Engineer: The target is an E3 ubiquitin ligase complex SCF subunit from Basidiomycota.

Target sequence: MVLLTTSDNEHFTVDRDVAERSVLIKQMIEDIGETDQPIPLPNVSSSVLTKVLEYCSHHRHDPPVPADDTDEMRRRATDISEWDAKFIQVDQEMLFEIILAANYLDIKSLLDIGCKTVYV

Starting minibinder: DNEFKKILKEAEELLKELKKEAEENPDDKKKNAEIRAIAAEIYMKVNEAFLEYLREVRKDAKKYDKEEVKKIIKREHKLMQKFKDLIMELVRSQ

In silico complex, binder last:
Amino acid sequence: MVLLTTSDNEHFTVDRDVAERSVLIKQMIEDIGETDQPIPLPNVSSSVLTKVLEYCSHHRHDPPVPADDTDEMRRRATDISEWDAKFIQVDQEMLFEIILAANYLDIKSLLDIGCKTVYV
Amino acid sequence: DNEFKKILKEAEELLKELKKEAEENPDDKKKNAEIRAIAAEIYMKVNEAFLEYLREVRKDAKKYDKEEVKKIIKREHKLMQKFKDLIMELVRSQ
């Protein structure tokens, strides 16, 4: 279990495999080691983090995307599933917040979906 | 002063130009989508500078008073939150 705090001082207890879909959180856990201290997410609000964790929880069992992928692998990783399409049907404010959060947390697949939706 | 604050100030000026362009093209939905995309790119660059600055401050925390370092980090987070609010003002206006 990983403990997170948000910009509005809300606390989230998250399964480690879900939290580690964020490369930033994974690196912070590896750098700090196991601790009972919360990992601060100072520019992510609780409402936005709830949406981000919903995405990460749905995709918690997805295979890792290779760092040196082919164009075909990249296209498959960024294809929008039916669930992803419904998930990202949010107002422009929330969409932009998700994009900014995905960038900060380094969740590439979520960032790709959000950025595709902004351009459309 | 630090590089993050310098980059943040430059980004605020660019955002002012984007806001003017949005006001000049209120009914052009394609142009406004491009403006939001540029705003997202500006945020991403500022956020990279912010995170790099935080990493530098955390290195010093290993050698110095952790409570003072926490206060510095909290102060810098408030600057980043204010910038995010400016970005969201543009997004909300469209």

Analyst: All structures and outcomes here come from computation, with none measured experimentally.

Engineer: What does M44F/K66R/V69F do to the binder? Its M44, on helix 2, rests against target N103 and L111, while K66 and V69, on helix 3, have no steady partners.

Analyst: The modelled interface improves, and all three replacements are kept. F44 adds target I99, F69 meets D31, and R66 grazes I32 and G33. Binder H77 also gains a hydrogen bond to target Y104. The larger rings probably cover more surface, though no single replacement can take the credit.

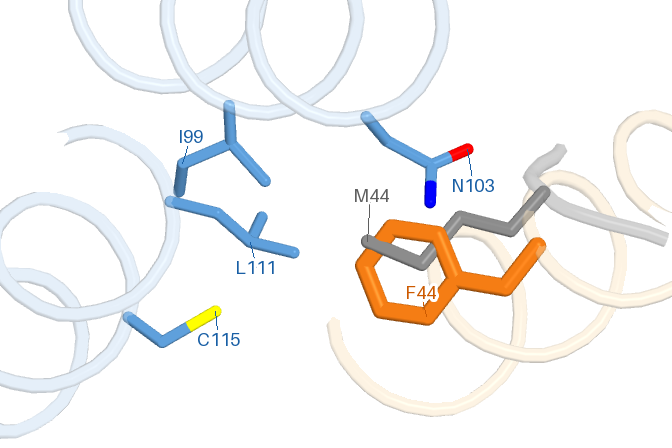
M44F beside target I99, N103, L111 and C115, with the old side chain gray, the new one orange and target residues blue. Throughout, dashed lines are the polar contacts of just the one model drawn; the text goes by what most predictions agree on, which may be fewer bonds.

Engineer: Building on that, what about H77L/I87M in helix 3? H77 touches target L24, P42 and Y104, hydrogen-bonding to the last, and I87 lies against F96 and L100.

Analyst: Predicted affinity decreases sharply, and no reliable binding arrangement emerges. Leucine cannot supply histidine's hydrogen bond, which may matter, although I87M could contribute too. Neither is kept.

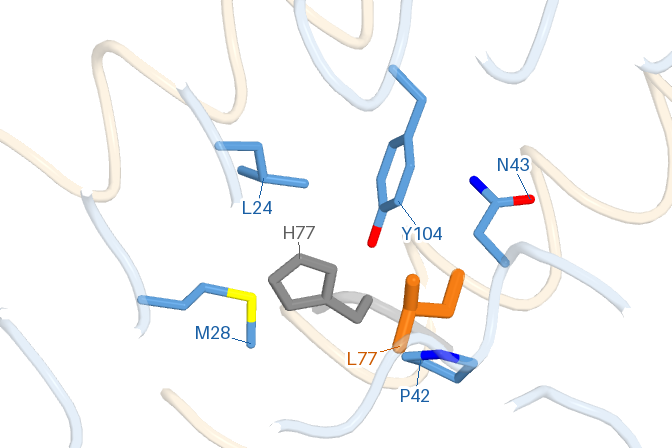
H77L overlaid on the earlier pose, near target L24, M28, P42, N43 and Y104.

Engineer: And Y43I/R66Y? Binder Y43 hydrogen-bonds to target N43 and leans on L100, while R66 only brushes I32 and G33.

Analyst: That is a predicted loss, so the round 1 design stays. I43 touches target F96, I99, L100 and N103, and Y66 meets Q37 and hydrogen-bonds to the P38 backbone. But the binder shifts: its A40 and I87 leave target F96, and its F44 leaves I99. The new contacts seem to cost established ones.

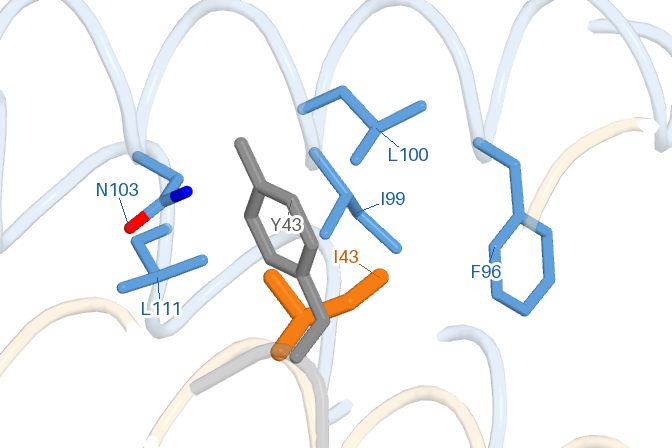
Y43I with the old binder overlaid on the new pose, near target F96, I99, L100, N103 and L111.

Engineer: Next is R58N/K70Q/V91M. R58 forms a salt bridge with target D31, K70 hydrogen-bonds to Q37, and V91 touches F96.

Analyst: The modelled interface deteriorates severely, leaving the binder's placement uncertain, and the set is dropped. Asparagine is shorter than arginine and neutral, so it cannot preserve the salt bridge. That is one plausible cause among three simultaneous changes.

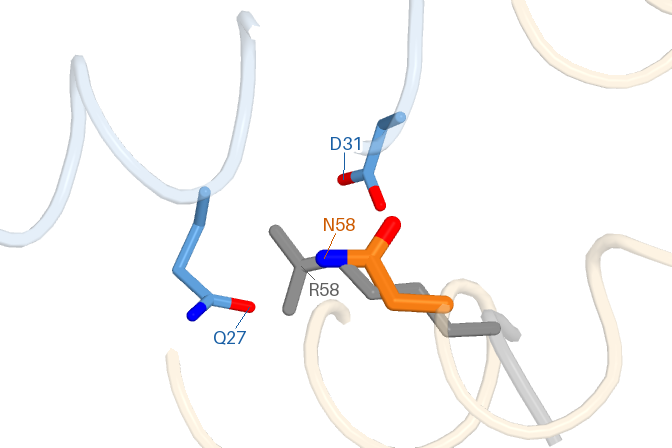
R58N superimposed on the earlier pose, beside target Q27 and D31.

Engineer: How does A40L/Q81A fare? A40 in helix 2 touches target F96, and Q81 in helix 3 sits against P42 and hydrogen-bonds to its backbone.

Analyst: It brings a large predicted gain and becomes the best design so far. L40 reaches both F96 and I99 on the target, while A81 nestles against P42 and N43. Binder M80 gains target Y104 and M88 gains L100, though I87 loses F96. Leucine may fill a hydrophobic gap while alanine lets the helix settle closer, together outweighing the lost hydrogen bond.

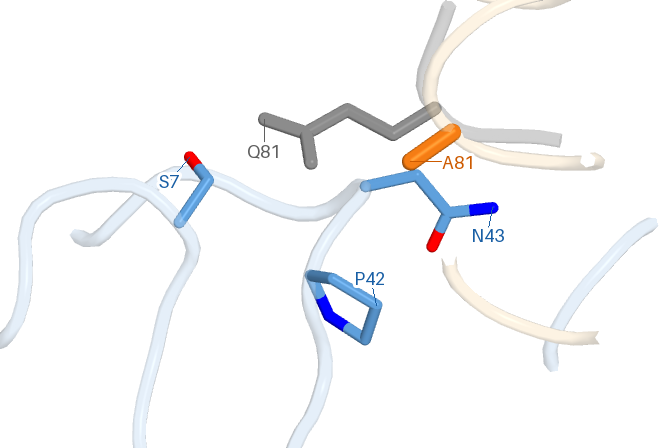
Q81A next to target S7, P42 and N43.

Engineer: From there, consider Y43S/F50W/L51V, all in helix 2. Y43 contacts target L100 and N103, with a hydrogen bond to the L100 backbone. F50 rests on Y104, and L51 skims L24.

Analyst: Predicted affinity decreases greatly, so these are set aside. S43 hardly reaches L100 and N103, V51 has no steady partner, and binder N47 loses its hydrogen bond to target N103. W50 adds target L24 alongside Y104, but apparently cannot make up for the thinner packing nearby.

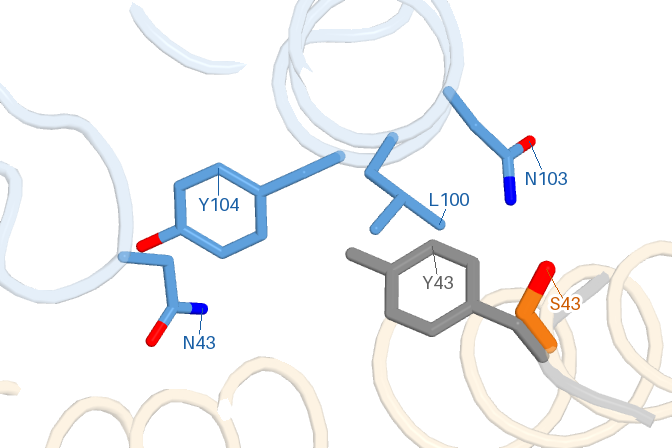
Y43S among target N43, L100, N103 and Y104.

Engineer: What if the aromatic ring moves, with L40F/F44M? L40 lies on target F96 and I99, and F44 on I99, N103, L111 and C115.

Analyst: The predicted loss is large, and the round 5 design stands. F40 keeps leucine's partners, whereas M44 loses I99 and only grazes the rest. This suggests that a broad, rigid ring fills the patch at 44 better than flexible methionine, and that a ring at 40 is no substitute.

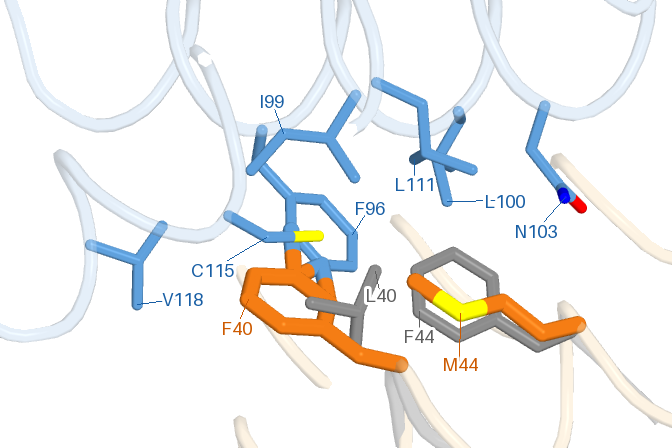
L40F/F44M facing target F96, I99, L100, N103, L111, C115 and V118.

Engineer: Take A37S/R58I, also in helix 2. A37 has no steady contact, while R58 lies against target Q27 and D31, with a hydrogen bond to the former and a salt bridge to the latter.

Analyst: The modelled interface deteriorates drastically, with no dependable pose, and both are discarded. Isoleucine can make neither polar interaction. As in round 4, losing R58 is a likely cause, though it never changes alone.

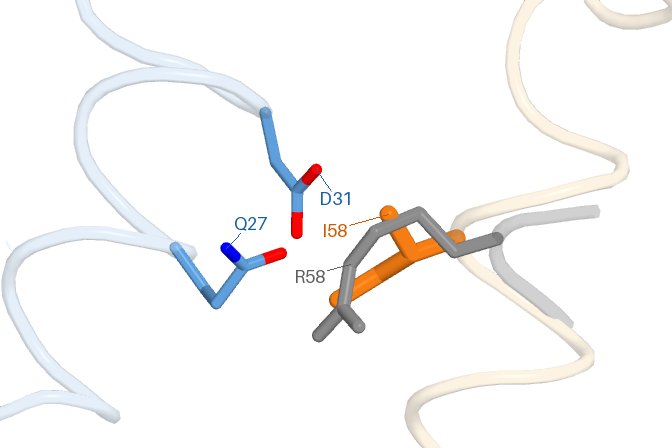
R58I placed on the earlier pose, near target Q27 and D31.

Engineer: What happens with A81L/V91P/R92I in helix 3? A81 touches target P42 and N43, V91 touches F96, and R92 forms salt bridges with E93 and E97.

Analyst: A heavy predicted loss follows, without a trustworthy pose, so nothing carries forward. Leucine may crowd the target loop, proline tends to disrupt helices, and isoleucine removes the charge facing the glutamates. Any of these could be responsible.

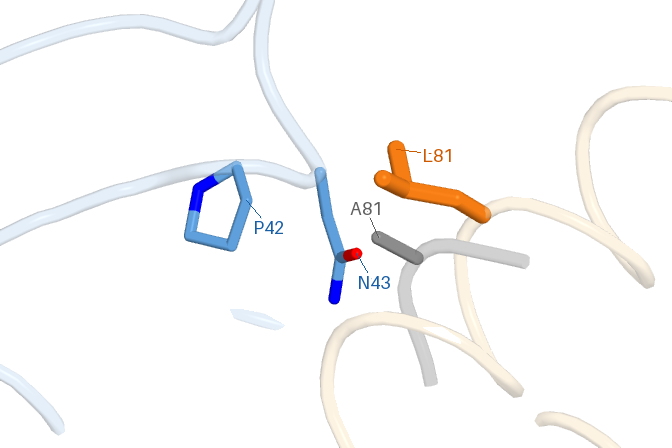
A81L alongside target P42 and N43.

Engineer: How about F50M/K70P/K78E? F50 rests on target Y104, K70 on I32, and K78 makes glancing contact with P42.

Analyst: Predicted affinity decreases, and the set is dropped. M50 and E78 keep the same partners, but P70 has none. Binder R66 loses a hydrogen bond to the target D31 backbone, and N47 loses packing against N103, although M88 gains E93. Proline may disturb this part of helix 3.

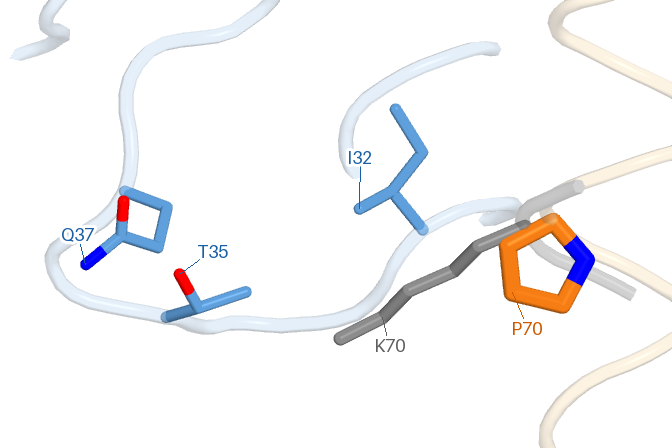
K70P near target I32, T35 and Q37.

Engineer: Suppose the changes are L40F/F44M/R66K. L40 and F44 cover the target patch around I99, as before. R66 hydrogen-bonds to the D31 backbone and forms a salt bridge with E34.

Analyst: The modelled interface deteriorates greatly, leaving round 5 in front. F40 now also reaches target L100 and C115, but M44 only brushes N103 and L111, and K66 holds no steady contact. Extra packing at 40 again seems unable to replace the ring at 44.

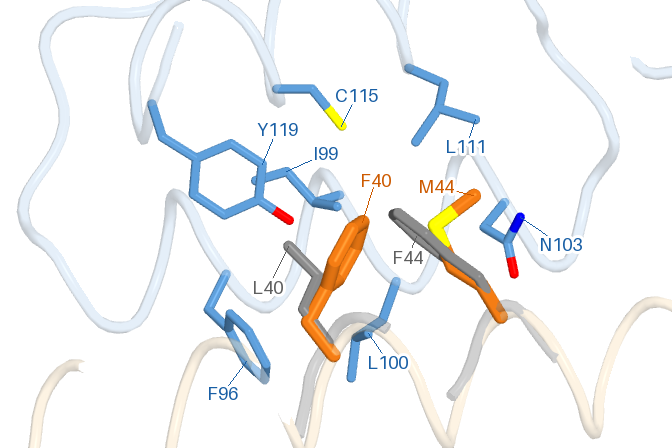
L40F/F44M amid target F96, I99, L100, N103, L111, C115 and Y119.

Engineer: And R66K/K78M? R66 has those same links to target D31 and E34, and K78 lightly touches P42.

Analyst: The result is a predicted loss, so neither stays. M78 sits more fully against target P42, but K66 loses both polar interactions. Lysine keeps the charge, yet arginine's broader hydrogen-bonding group probably suits this acidic stretch better.

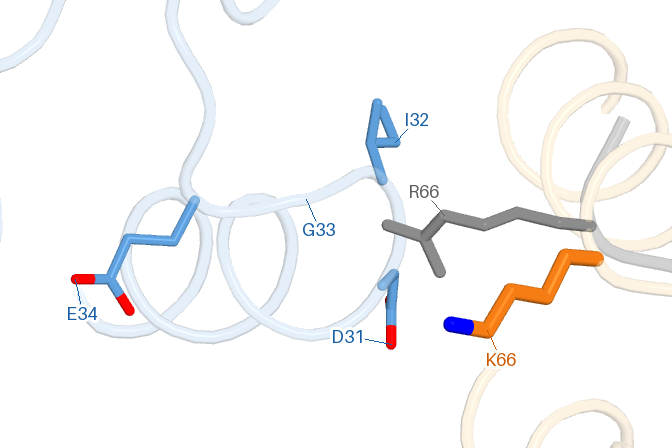
R66K beside target D31, I32, G33 and E34.

Engineer: What comes of R36Y/F44K/A81P? R36 skims target Q92 and F96, F44 covers I99, N103, L111 and C115, and A81 meets P42 and N43.

Analyst: Predicted affinity decreases steeply, no convincing placement is found, and all three are dropped. Lysine would put a charge in a largely hydrophobic patch, and proline could kink helix 3. Their effects cannot be separated from that of R36Y.

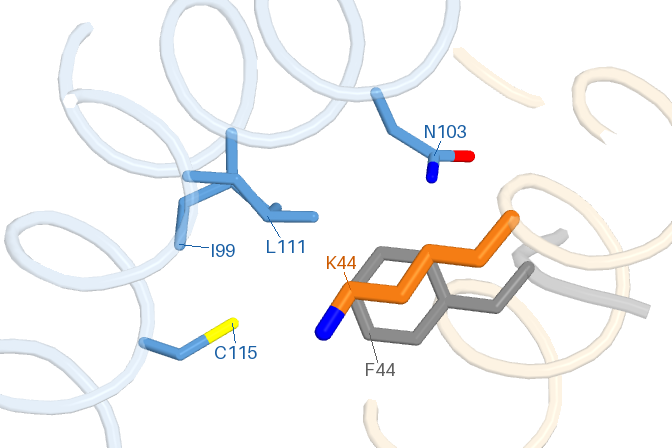
F44K laid over the earlier pose, with target I99, N103, L111 and C115.

Engineer: What about A37L/K74L? A37 in helix 2 has no steady partner, and K74 in helix 3 touches target P40.

Analyst: The modelled interface improves, making this the best design so far. L37 reaches target V118 and Y119, while L74 keeps P40 and adds I32. Both leucines find nonpolar partners, so added hydrophobic burial is the likely explanation, with each one's share unknown.

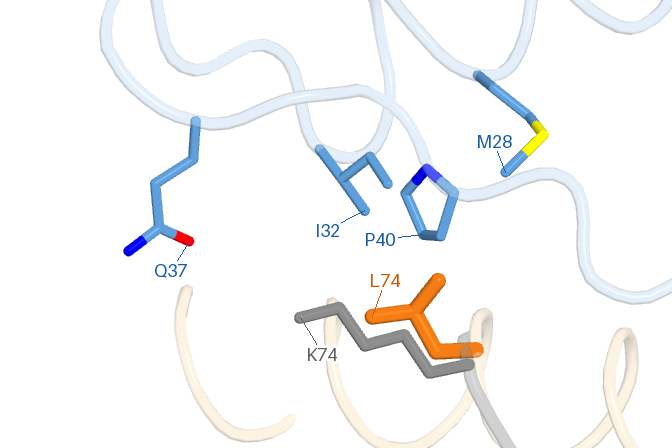
K74L near target M28, I32, Q37 and P40.

Engineer: With those in place, how does P26R/R55A/M80L do? P26, in a binder loop, and R55, in helix 2, have no steady target contacts. M80 in helix 3 lies against target Y104.

Analyst: There is a large predicted loss and no reliable pose, so the set is discarded. Branched leucine may fit Y104 less well than methionine. Contacts cannot explain any effect of the other two, which might alter the binder's own fold.

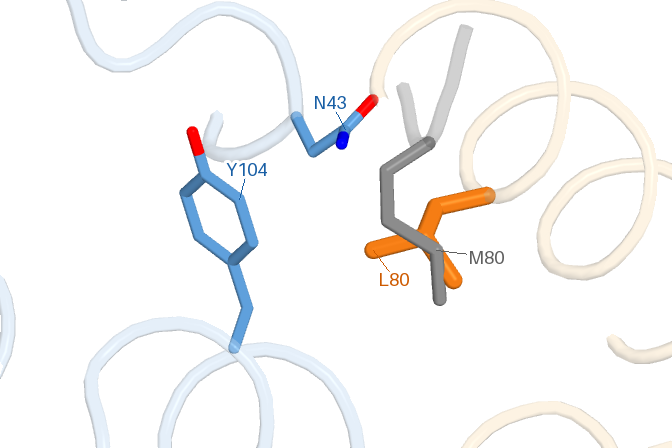
M80L next to target N43 and Y104.

Engineer: And A61R/M80L? A61 in helix 2 has no steady partner, and M80 again rests on target Y104.

Analyst: The modelled interface deteriorates substantially, and neither is kept. R61 just grazes target D31, and L80 only brushes N43 and Y104. Binder F50 loses target Y104, L37 loses V118, and R36 loses packing on Q92. New contacts from binder L51, I87 and V91, to target D106, F96 and Q92 respectively, apparently do not compensate. M80L is the shared suspect in both rounds, though never isolated.

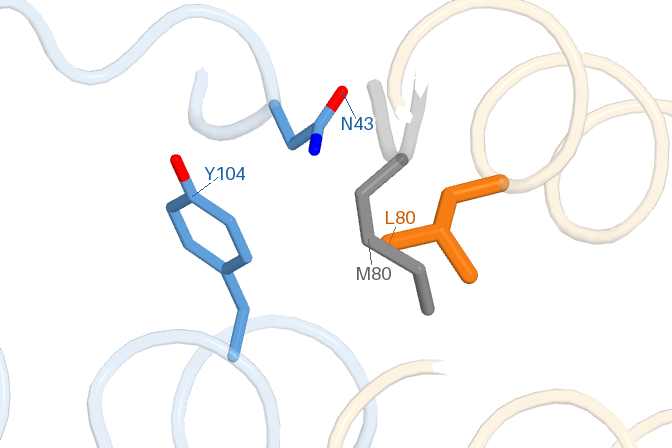
M80L shown with target N43 and Y104.

Engineer: Which design is best overall?

Analyst: The round 14 design, carrying A37L/A40L/M44F/K66R/V69F/K74L/Q81A. Its modelled interface is confident, and its predicted affinity is far above the start.

Final sequence: DNEFKKILKEAEELLKELKKEAEENPDDKKKNAEIRLIALEIYFKVNEAFLEYLREVRKDAKKYDREEFKKIILREHKLMAKFKDLIMELVRSQ

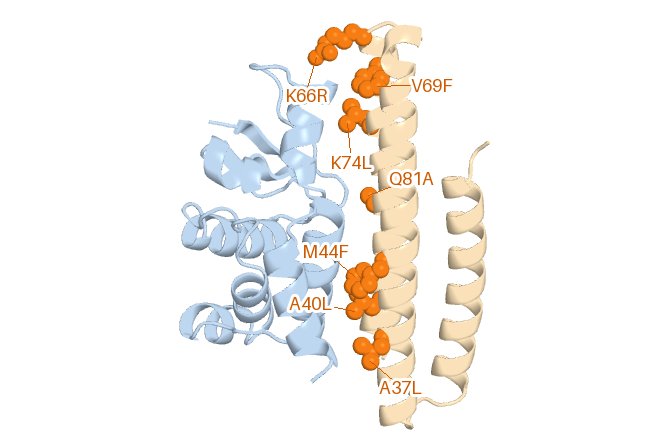
The final complex, with the target pale blue, the binder pale orange and side chains differing from the start as orange spheres.

Engineer: What does this target want from a binder?

Analyst: The predictions favor a well-fitted hydrophobic center. Binder L37, L40 and F44 cover target F96, I99, L111, C115, V118 and Y119, with the ring preferred at 44. Binder Y43, I87, M88 and V91 extend that cover over target L100 and F96. Target Y104 is surrounded by binder F50, M80 and hydrogen-bonding H77. Small A81 suits the target's P42 loop, and L74 suits I32 and P40.

Around that center, they favor binder N47 hydrogen-bonding to target N103, and positive charges facing acids: binder R58 at target D31, R66 or K70 near E34, K84 at E97, and R92 at E93 and E97. They argue against helix prolines, charge at 44, shrinking Y43, and replacing R58, R66, H77 or M80, although all these lessons come from combined replacements.